The target is antibiotic biosynthesis monooxygenase from Actinomycetota.

Target sequence: MVPVVNLQLRKHNKSTSKRKGVVMILEIASVEIQSDKHAEFEVAIKRAVDTILVKAKGFISFELQHGIEKADRITLLIRWETLDDHMVAFRQSDQYTKWREIIEPYFASTPQVDHWNQIFTA

Starting nanobody, numbered sequentially along the chain: QVKLEESGGGLVQAGRSLRLSCAASEHTDSIYFMGWFRQAPGKERESVAVIITGSGYTSYADSVKGRFTISRDNAKKTLYLQMNSLKPEDTAVYYCAATGSDMFQPYSWGQGTQVTVSS

Predicted complex (target, then binder):
């Protein structure tokens, strides 16, 4: 019906010289949680996702992973439409400030963030 | 932390080109993400172009696509913005910005360089 409505066109502009295939960006953030705060953190971050993160421009999905090898380590997997949606729009927004204020008190280490292009899934 | 210093701004006629430079010094090994931002009088600062320093992945604002090119000289640790086909609406103070992979590391910002495009 409306061929122009979906602004996923931002996705087809992302790579430097490549074809504009739609490529979601995966943010992986790794951090340790204070040993006695995991239960509280899980409640807090669930609420932060539901009230803040899902409303962010370009947000697609969120996963929380608990480390097996190191009991205090957790990983956030967040899919964004574009790198700029995370690193520019979200990181400079009031939403980001509120997000940080909710989750940062539980951290026992400095969170490390990387971004990934999906090559394939099976 | 990292210190950023922009240069290359000035007055230029519409349709012409200008190249901005941003020199990074001190603590540059932690830089993961750099970009050019601009702020026109009375307007909010906006992203112009960004680059991931390791991979060279780039992204541009719609208003500058096809006219501006961001690049980095890894040896000199210098960020560039080639601005072609300049328009009066490109008039702004241009800022270089950088940050690392620490989730909460604040952006480091340069002092800005004025670009004025006359008709």
């Amino acid at each position: 019906m409306v061929p122009v409505v979906n602004l996923q066109l931002r996705k087809h502009n992302k790579s430097t010289s490549k074809r504009k295939g739609v490529v979601m960006i995966l943010e992986i953030a790794s951090v340790e949680i204070q040993s006695d705060k995991h239960a509280e953190f899980e409640v807090a971050i669930k609420r932060a996702v539901d009230t803040i993160l899902v409303k962010a421009k370009g947000f697609i999905s969120f996963e929380l992973q608990h480390g097996i090898e190191k009991a205090d380590r957790i990983t956030l997997l967040i899919r964004w439409e574009t790198l700029d949606d995370h690193m520019v729009a979200f990181r400079q927004s009031d939403q980001y400030t509120k997000w940080r204020e909710i989750i940062e008190p539980y951290f026992a280490s400095t969170p490390q963030v990387d971004h990934w292009n999906q090559i394939f899934t099976a | 932390q990292v210190k950023l210093e922009e240069s290359g701004g000035g007055l230029v006629q519409a349709g012409r080109s200008l190249r901005l430079s941003c020199a990074a010094s001190e603590h540059t090994d932690s830089i993961y993400f750099m970009g050019w931002f601009r702020q026109a009088p009375g307007k909010e600062r906006e992203s112009v172009a960004v680059i991931i320093t390791g991979s060279g992945y780039t992204s541009y604002a719609d208003s500058v696509k096809g006219r501006f090119t961001i690049s980095r000289d890894n040896a000199k640790k210098t960020l560039y913005l080639q601005m072609n086909s300049l328009k009066p609406e490109d008039t702004a103070v241009y800022y270089c910005a950088a940050t690392g992979s620490d989730m909460f590391q604040p952006y480091s910002w340069g002092q800005g360089t004025q670009v004025t495009v006359s008709s």

All structures and effects on binding here are computed predictions, not experimental measurements.

## Candidate 1: Y107A

For the Y107A variant, predicted affinity declines. Y107, in the binder's CDR3, hydrogen bonds to the backbone of target M87. Alanine has neither the reach nor a polar group to do that, and the mutant cannot be placed reliably on the target. The long, hydroxyl-tipped side chain probably helps anchor the loop. The starting design remains the current lead.

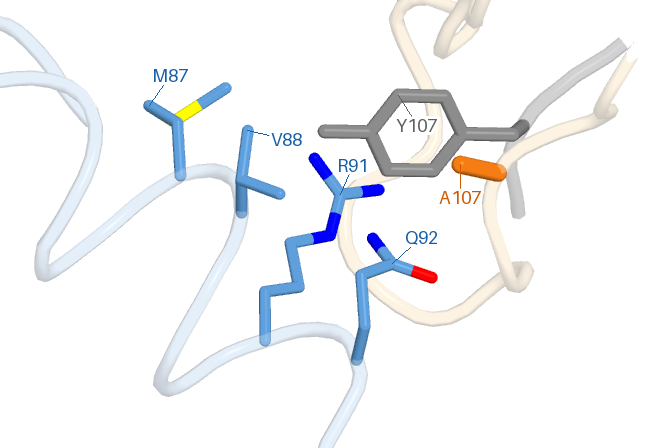
Y107A beside target M87, V88, R91 and Q92, with the old side chain in gray, the new one in orange and target residues in blue. Dashes in these pictures mark polar contacts in a single prediction; the description keeps to bonds found in a majority of the models.

## Candidate 2: F33G

Next is F33G, and predicted affinity worsens. The binder's F33, in CDR1, rests against target L83, M87 and V88, a hydrophobic patch on a helix. Glycine removes the side chain and loosens the backbone, and no dependable binding mode emerges. Leaving that greasy patch uncovered is the likely cost.

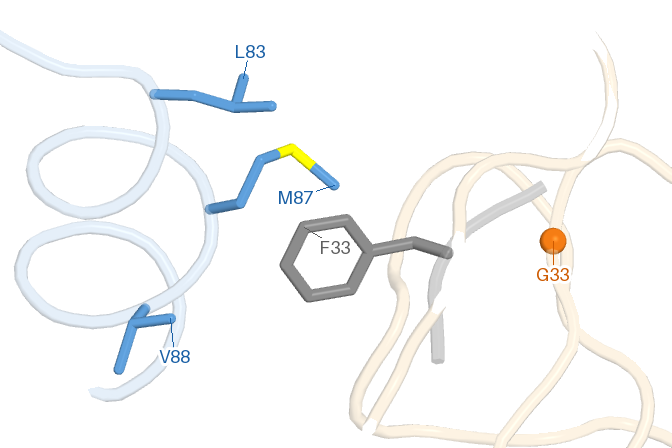
F33G with target L83, M87 and V88.

## Candidate 3: F104E and Y107M

Carrying F104E and Y107M, the modelled complex appears less stable than the current lead. Binder F104, in CDR3, nestles among target Y96, R100, I103, E104, F107 and P111. Glutamate would bring a charge into this largely nonpolar pocket, while methionine at binder 107 cannot replace tyrosine's hydrogen bond to target M87. The docking is uncertain, and either mutation could be responsible.

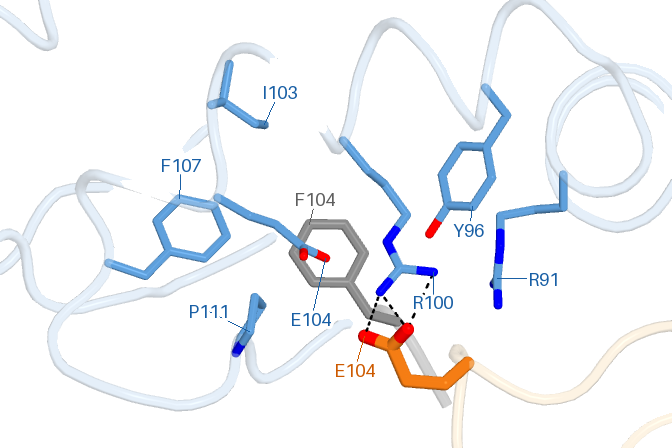
F104E among target Y96, R100, I103, E104, F107 and P111.

## Candidate 4: S101N

With S101N, the predicted interaction is reinforced. Binder S101, in CDR3, hydrogen bonds to target Q112 and pairs backbone to backbone with target V113. Asparagine keeps the pairing but lacks the Q112 bond in this model. Binder Y32 also loses its bond to the backbone of target H115, and binder F104 slips off target Y96. Since contacts are only lost, they don't explain the gain. S101N is carried forward.

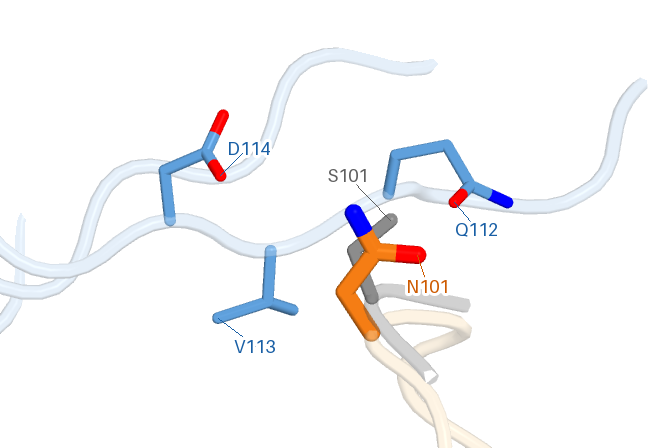
S101N next to target Q112, V113 and D114.

## Candidate 5: Q105E and P106E

Computed against the current lead, Q105E with P106E comes out positive for binding. At binder 105, glutamate preserves glutamine's backbone hydrogen bond to target R91. Binder P106 has no lasting contact, whereas E106 forms a salt bridge with target R100, and binder F104 settles back against target Y96.

Acidic side chains plausibly suit a stretch of CDR3 that faces arginines, though neither mutation is tried alone. Both join the current lead.

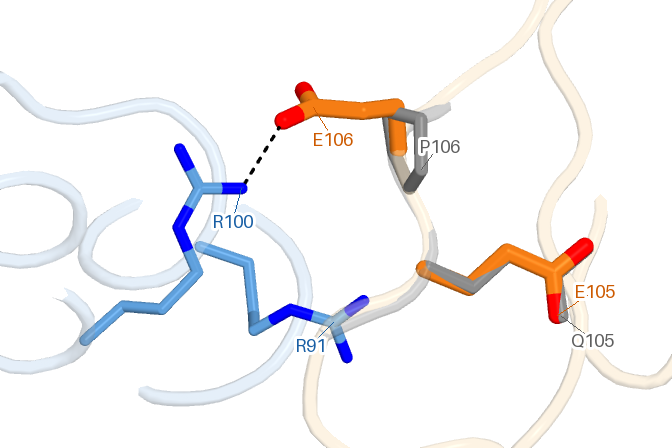
Q105E and P106E with target R91 and R100.

## Candidate 6: T99Y

T99Y is predicted to weaken binding sharply. Binder T99, in CDR3, only grazes target M87 and R91, so it might look like a place to add contact. With tyrosine there, however, the model finds no convincing arrangement of the complex. There may simply be no room for a ring.

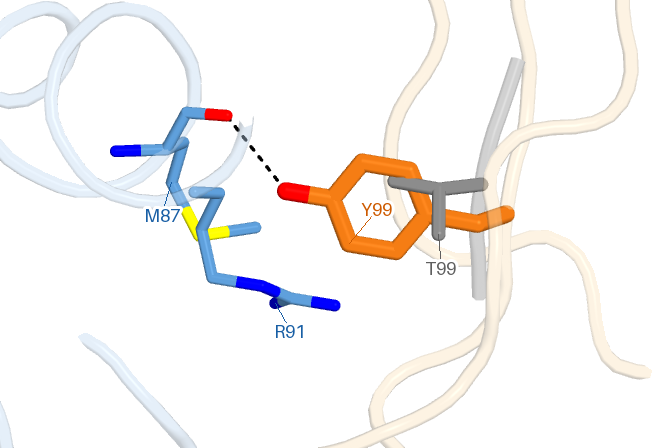
T99Y near target M87 and R91.

## Candidate 7: T99A

For the T99A variant, predicted affinity declines steeply. Alanine gives up threonine's light touch on target M87 and R91, and binder S59 loses its hydrogen bond to target D84. Both a larger and a smaller residue fare badly, so crowding cannot be the whole story. Threonine may support the shape of CDR3, a role its sparse target contacts would not reveal.

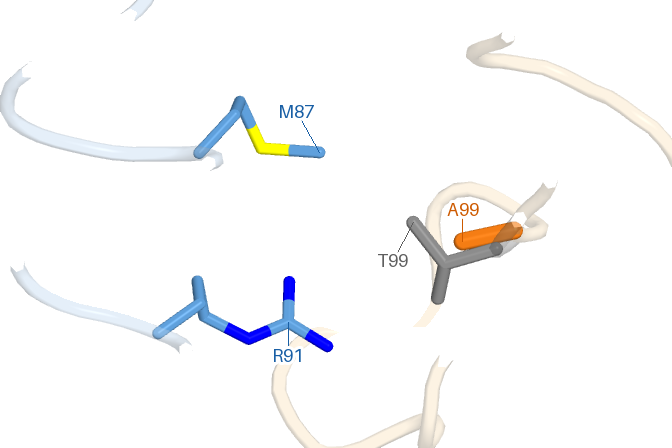
T99A near target M87 and R91.

## Candidate 8: F33L

Next is F33L, and predicted affinity is roughly maintained. Leucine stays against target M87 but lacks phenylalanine's contacts with target L83 and V88. Taken with the glycine result, this suggests that binder 33 needs hydrophobic bulk more than aromaticity. With no clear gain, the current lead keeps F33.

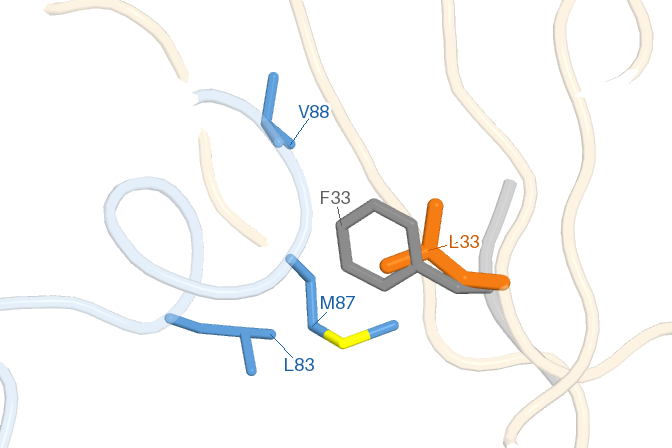
F33L with target L83, M87 and V88.

## Candidate 9: Y32T and F104V

Carrying Y32T and F104V, the modelled complex appears far less stable than the current lead. Binder Y32, in CDR1, leans on target M87 and hydrogen bonds to target H115, and threonine does neither. Valine at binder 104 touches target E104, F107 and P111 but loses Y96, R100 and I103.

Binder E105 picks up a backbone bond to target Y96, but binder D102 leaves target T110. Binder N101 loses both its pairing with target V113 and a bond to Q112 that it makes in the current lead. Shrinking these aromatics seems to loosen CDR3, though the blame can't be divided.

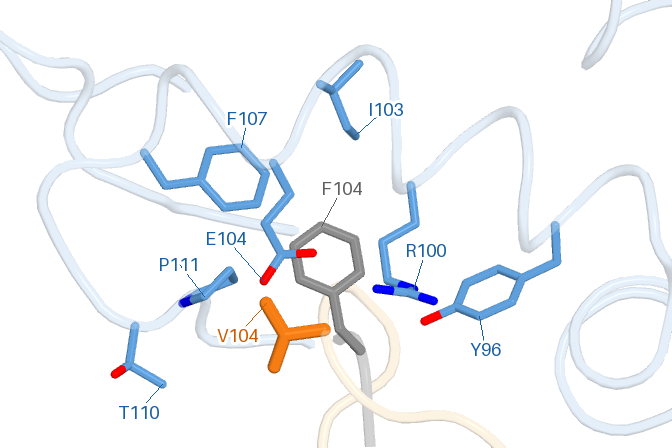
F104V among target Y96, R100, I103, E104, F107 and P111.

## Candidate 10: Y57G and E106Y

With Y57G and E106Y, the predicted interaction is badly undermined. Binder Y57, in CDR2, covers target L83, which glycine cannot do. Tyrosine at binder 106 lacks the charge for the salt bridge with target R100. No trustworthy placement results, and the hydrophobic loss can't be separated from the electrostatic one.

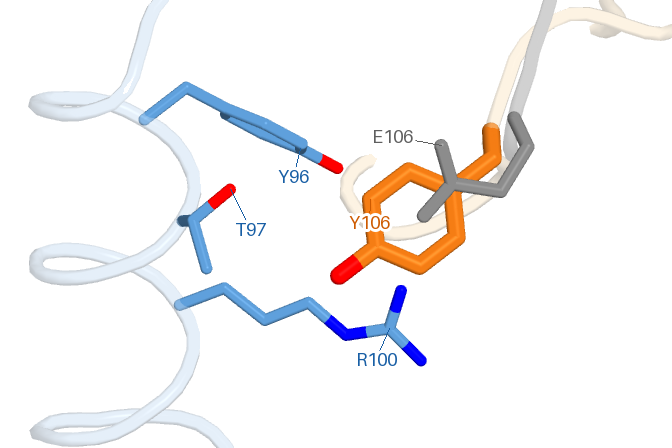
E106Y beside target Y96, T97 and R100.

## Candidate 11: F104M and Y107R

Computed against the current lead, F104M with Y107R comes out strongly negative for binding, and the binder's position is unresolved. Methionine is hydrophobic but lacks the rigid, flat face that binder F104 presents to its pocket. Binder Y107 bonds to the backbone of target M87 and, in the current lead, also lies against target Q92. Arginine there would bring positive charge near target R91. Either change could plausibly hurt.

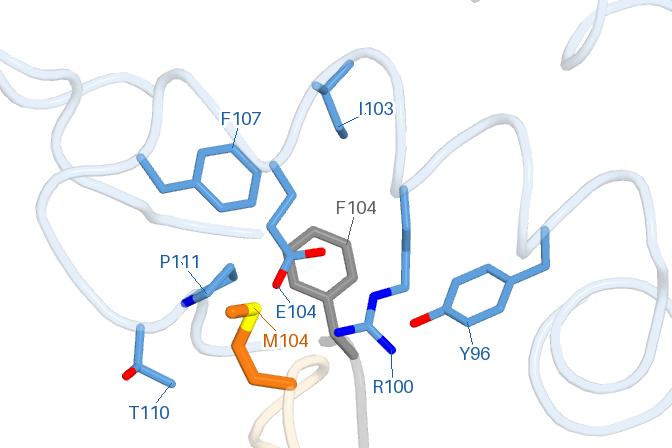
F104M among target Y96, R100, I103, E104, F107 and P111.

## Candidate 12: M103E and Y107D

Together, M103E and Y107D are predicted to weaken binding severely. Binder M103 tucks against target F107, P111 and V113, while its backbone bonds to target Y96 and P111. Glutamate would put a charge in these nonpolar surroundings, and aspartate at binder 107 has none of tyrosine's reach. The model yields no reliable complex, so adding acid to CDR3 is evidently no general recipe.

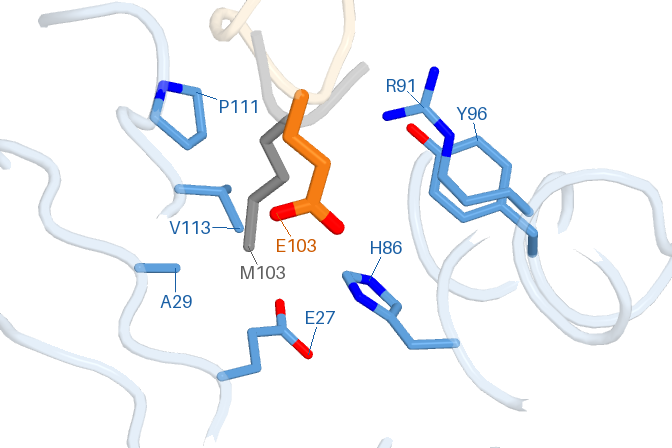
M103E with target E27, A29, Y96, P111 and V113.

## Candidate 13: Y32F and F33V

For the Y32F and F33V variant, predicted affinity drops sharply and the docking becomes uncertain. Phenylalanine keeps the ring of binder Y32 but lacks the hydroxyl for bonding to target H115. Valine at binder 33 is shorter than the tolerated leucine and may not reach across target L83, M87 and V88. Both mutations look conservative, but together they trim neighboring CDR1 contacts.

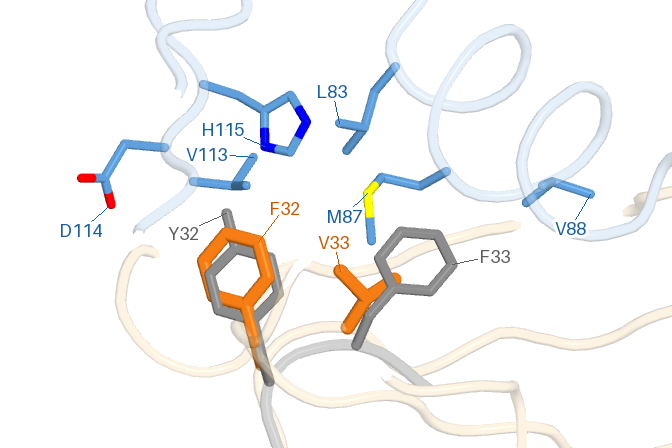
Y32F and F33V with target L83, M87, V88 and H115.

## Candidate 14: Y32Q and Y107M

Next is Y32Q with Y107M, and predicted affinity is much worse. These binder tyrosines both touch target M87, with Y32 also bonding to target H115 and Y107 resting against target Q92. Glutamine can hydrogen bond and methionine can pack, but neither offers a rigid ring with a polar tip. That may be why no clear binding mode appears, although their separate effects are unknown.

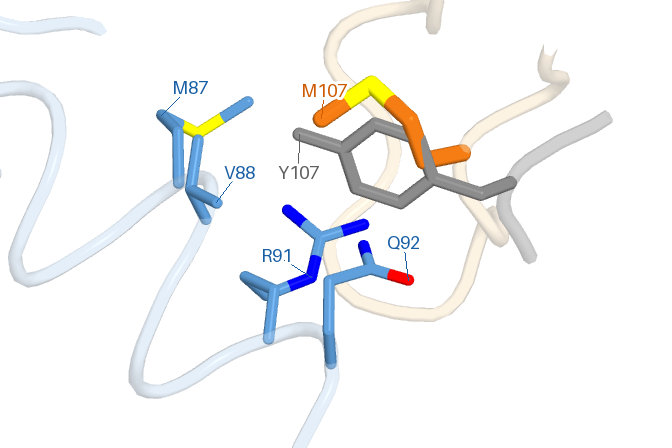
Y107M beside target M87, V88, R91 and Q92.

## Candidate 15: Y57E and F104Y

Carrying Y57E and F104Y, the modelled complex appears much less stable than the current lead. Binder E57 trades tyrosine's contact with target L83 for a hydrogen bond to target N117. Binder Y104 touches target R100, E104, F107, T110 and P111 but loses Y96 and I103, perhaps shifting to accommodate its hydroxyl.

Binder Y32 regains its bond to the backbone of target H115, while binder N101 loses target Q112. The new polar contacts apparently don't repay the lost hydrophobic ones.

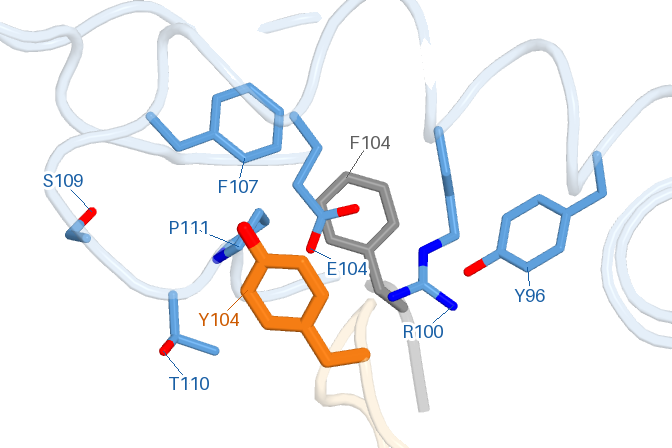
F104Y among target Y96, R100, E104, F107, T110 and P111.

## Candidate 16: Y32L and S59Y

With Y32L and S59Y, the predicted interaction is undermined. Leucine at binder 32 retains neither of tyrosine's contacts with target M87 and H115. In CDR2, binder S59 hydrogen bonds to target D84, whereas Y59 lies against target L83 instead.

Binder framework residue S47 takes over bonding to D84 and touches target V88, and binder N101 adds a bond to the backbone of target V113. These gains may soften the loss of Y32, but the pair still falls short.

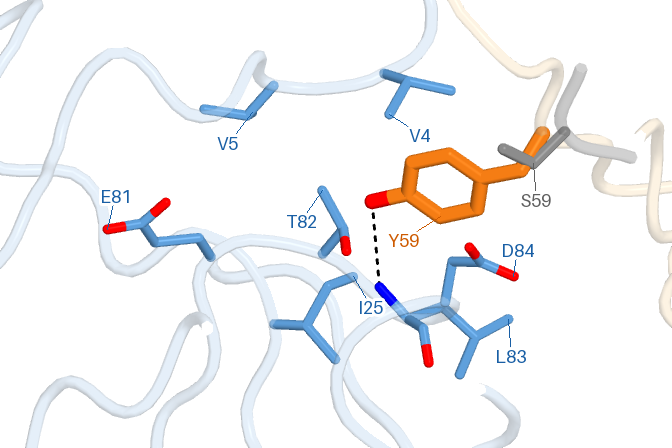
S59Y near target I25, T82, L83 and D84.

## Candidate 17: T28A and V50T

Computed against the current lead, T28A with V50T comes out positive for binding. Binder 28, in CDR1, makes no persistent target contact as either residue. Binder V50, in CDR2, only brushes target D84 and V88, while T50 sits against D84 and hydrogen bonds to it as binder S59 lets go.

Threonine is about valine's size but offers the carboxylate a hydroxyl. That makes V50T the likelier contributor, although no variant isolates it. Both mutations are carried forward.

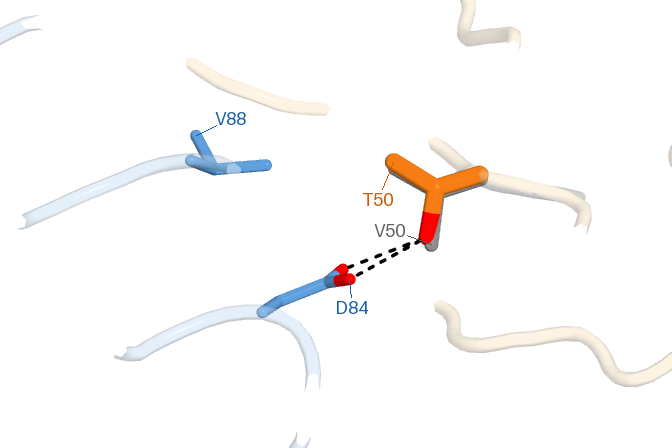
V50T with target D84 and V88.

## Candidate 18: Y32S and F33V

Together, Y32S and F33V are predicted to weaken binding greatly. Serine has a hydroxyl but is probably too short to reproduce binder Y32's bond to target H115. Binder V33 only skims target M87 and loses L83 and V88. Binder T50 also loses its packing against target D84, and binder N101 its bond to target Q112, suggesting that large CDR1 side chains help seat the other loops.

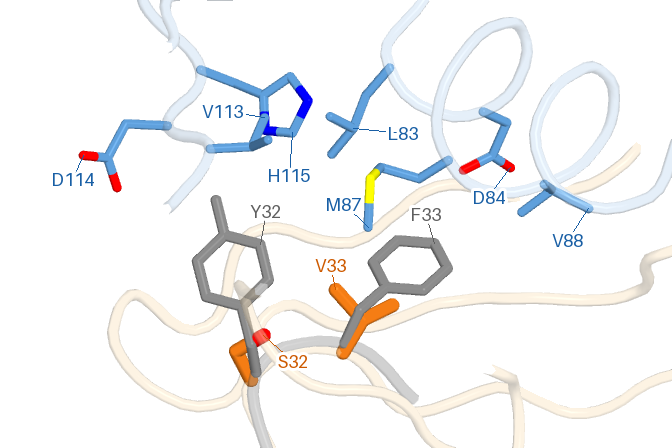
Y32S and F33V with target L83, D84, M87, V88 and H115.

## What the predictions favor

The best design overall is candidate 17, which carries T28A, V50T, S101N, Q105E and P106E and is predicted to bind far better than the start, with a confidently modelled interface.

Final sequence: QVKLEESGGGLVQAGRSLRLSCAASEHADSIYFMGWFRQAPGKERESVATIITGSGYTSYADSVKGRFTISRDNAKKTLYLQMNSLKPEDTAVYYCAATGNDMFEEYSWGQGTQVTVSS

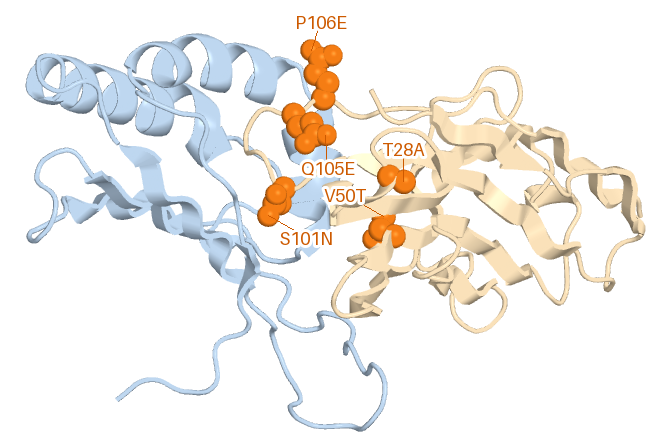
The whole final complex, with the target in pale blue, the binder in pale orange and side chains that differ from the start as orange spheres.

The predictions favor hydrophobic cover for target L83, M87 and V88, supplied by binder F33, F37, I52 and Y57. Leucine is tolerated at 33. Beside this patch, target D84 appears to suit a small hydrogen bond donor such as binder T50.

In CDR3, binder M103 and F104 carry the nonpolar contacts, M103 against target L76, P111 and V113, and F104 in the pocket lined by target Y96, R100, I103, E104, F107 and P111. Binder N101 bonds to target Q112 and pairs with the V113 backbone. Glutamates at binder 105 and 106 are favored as a pair near target R91 and R100, although the E106 salt bridge is not a steady feature of the final model.

The predictions also favor keeping tyrosine at binder 32 for target H115, tyrosine at binder 107 for target M87 and Q92, and threonine at binder 99 despite its slight contact. They argue against shrinking the aromatics to small residues, putting charge at binder 57, 103, 104 or 107, and trading hydrophobic contact for hydrogen bonds. Much of that evidence comes from paired mutations, so it is firmer for the combinations than for any one position.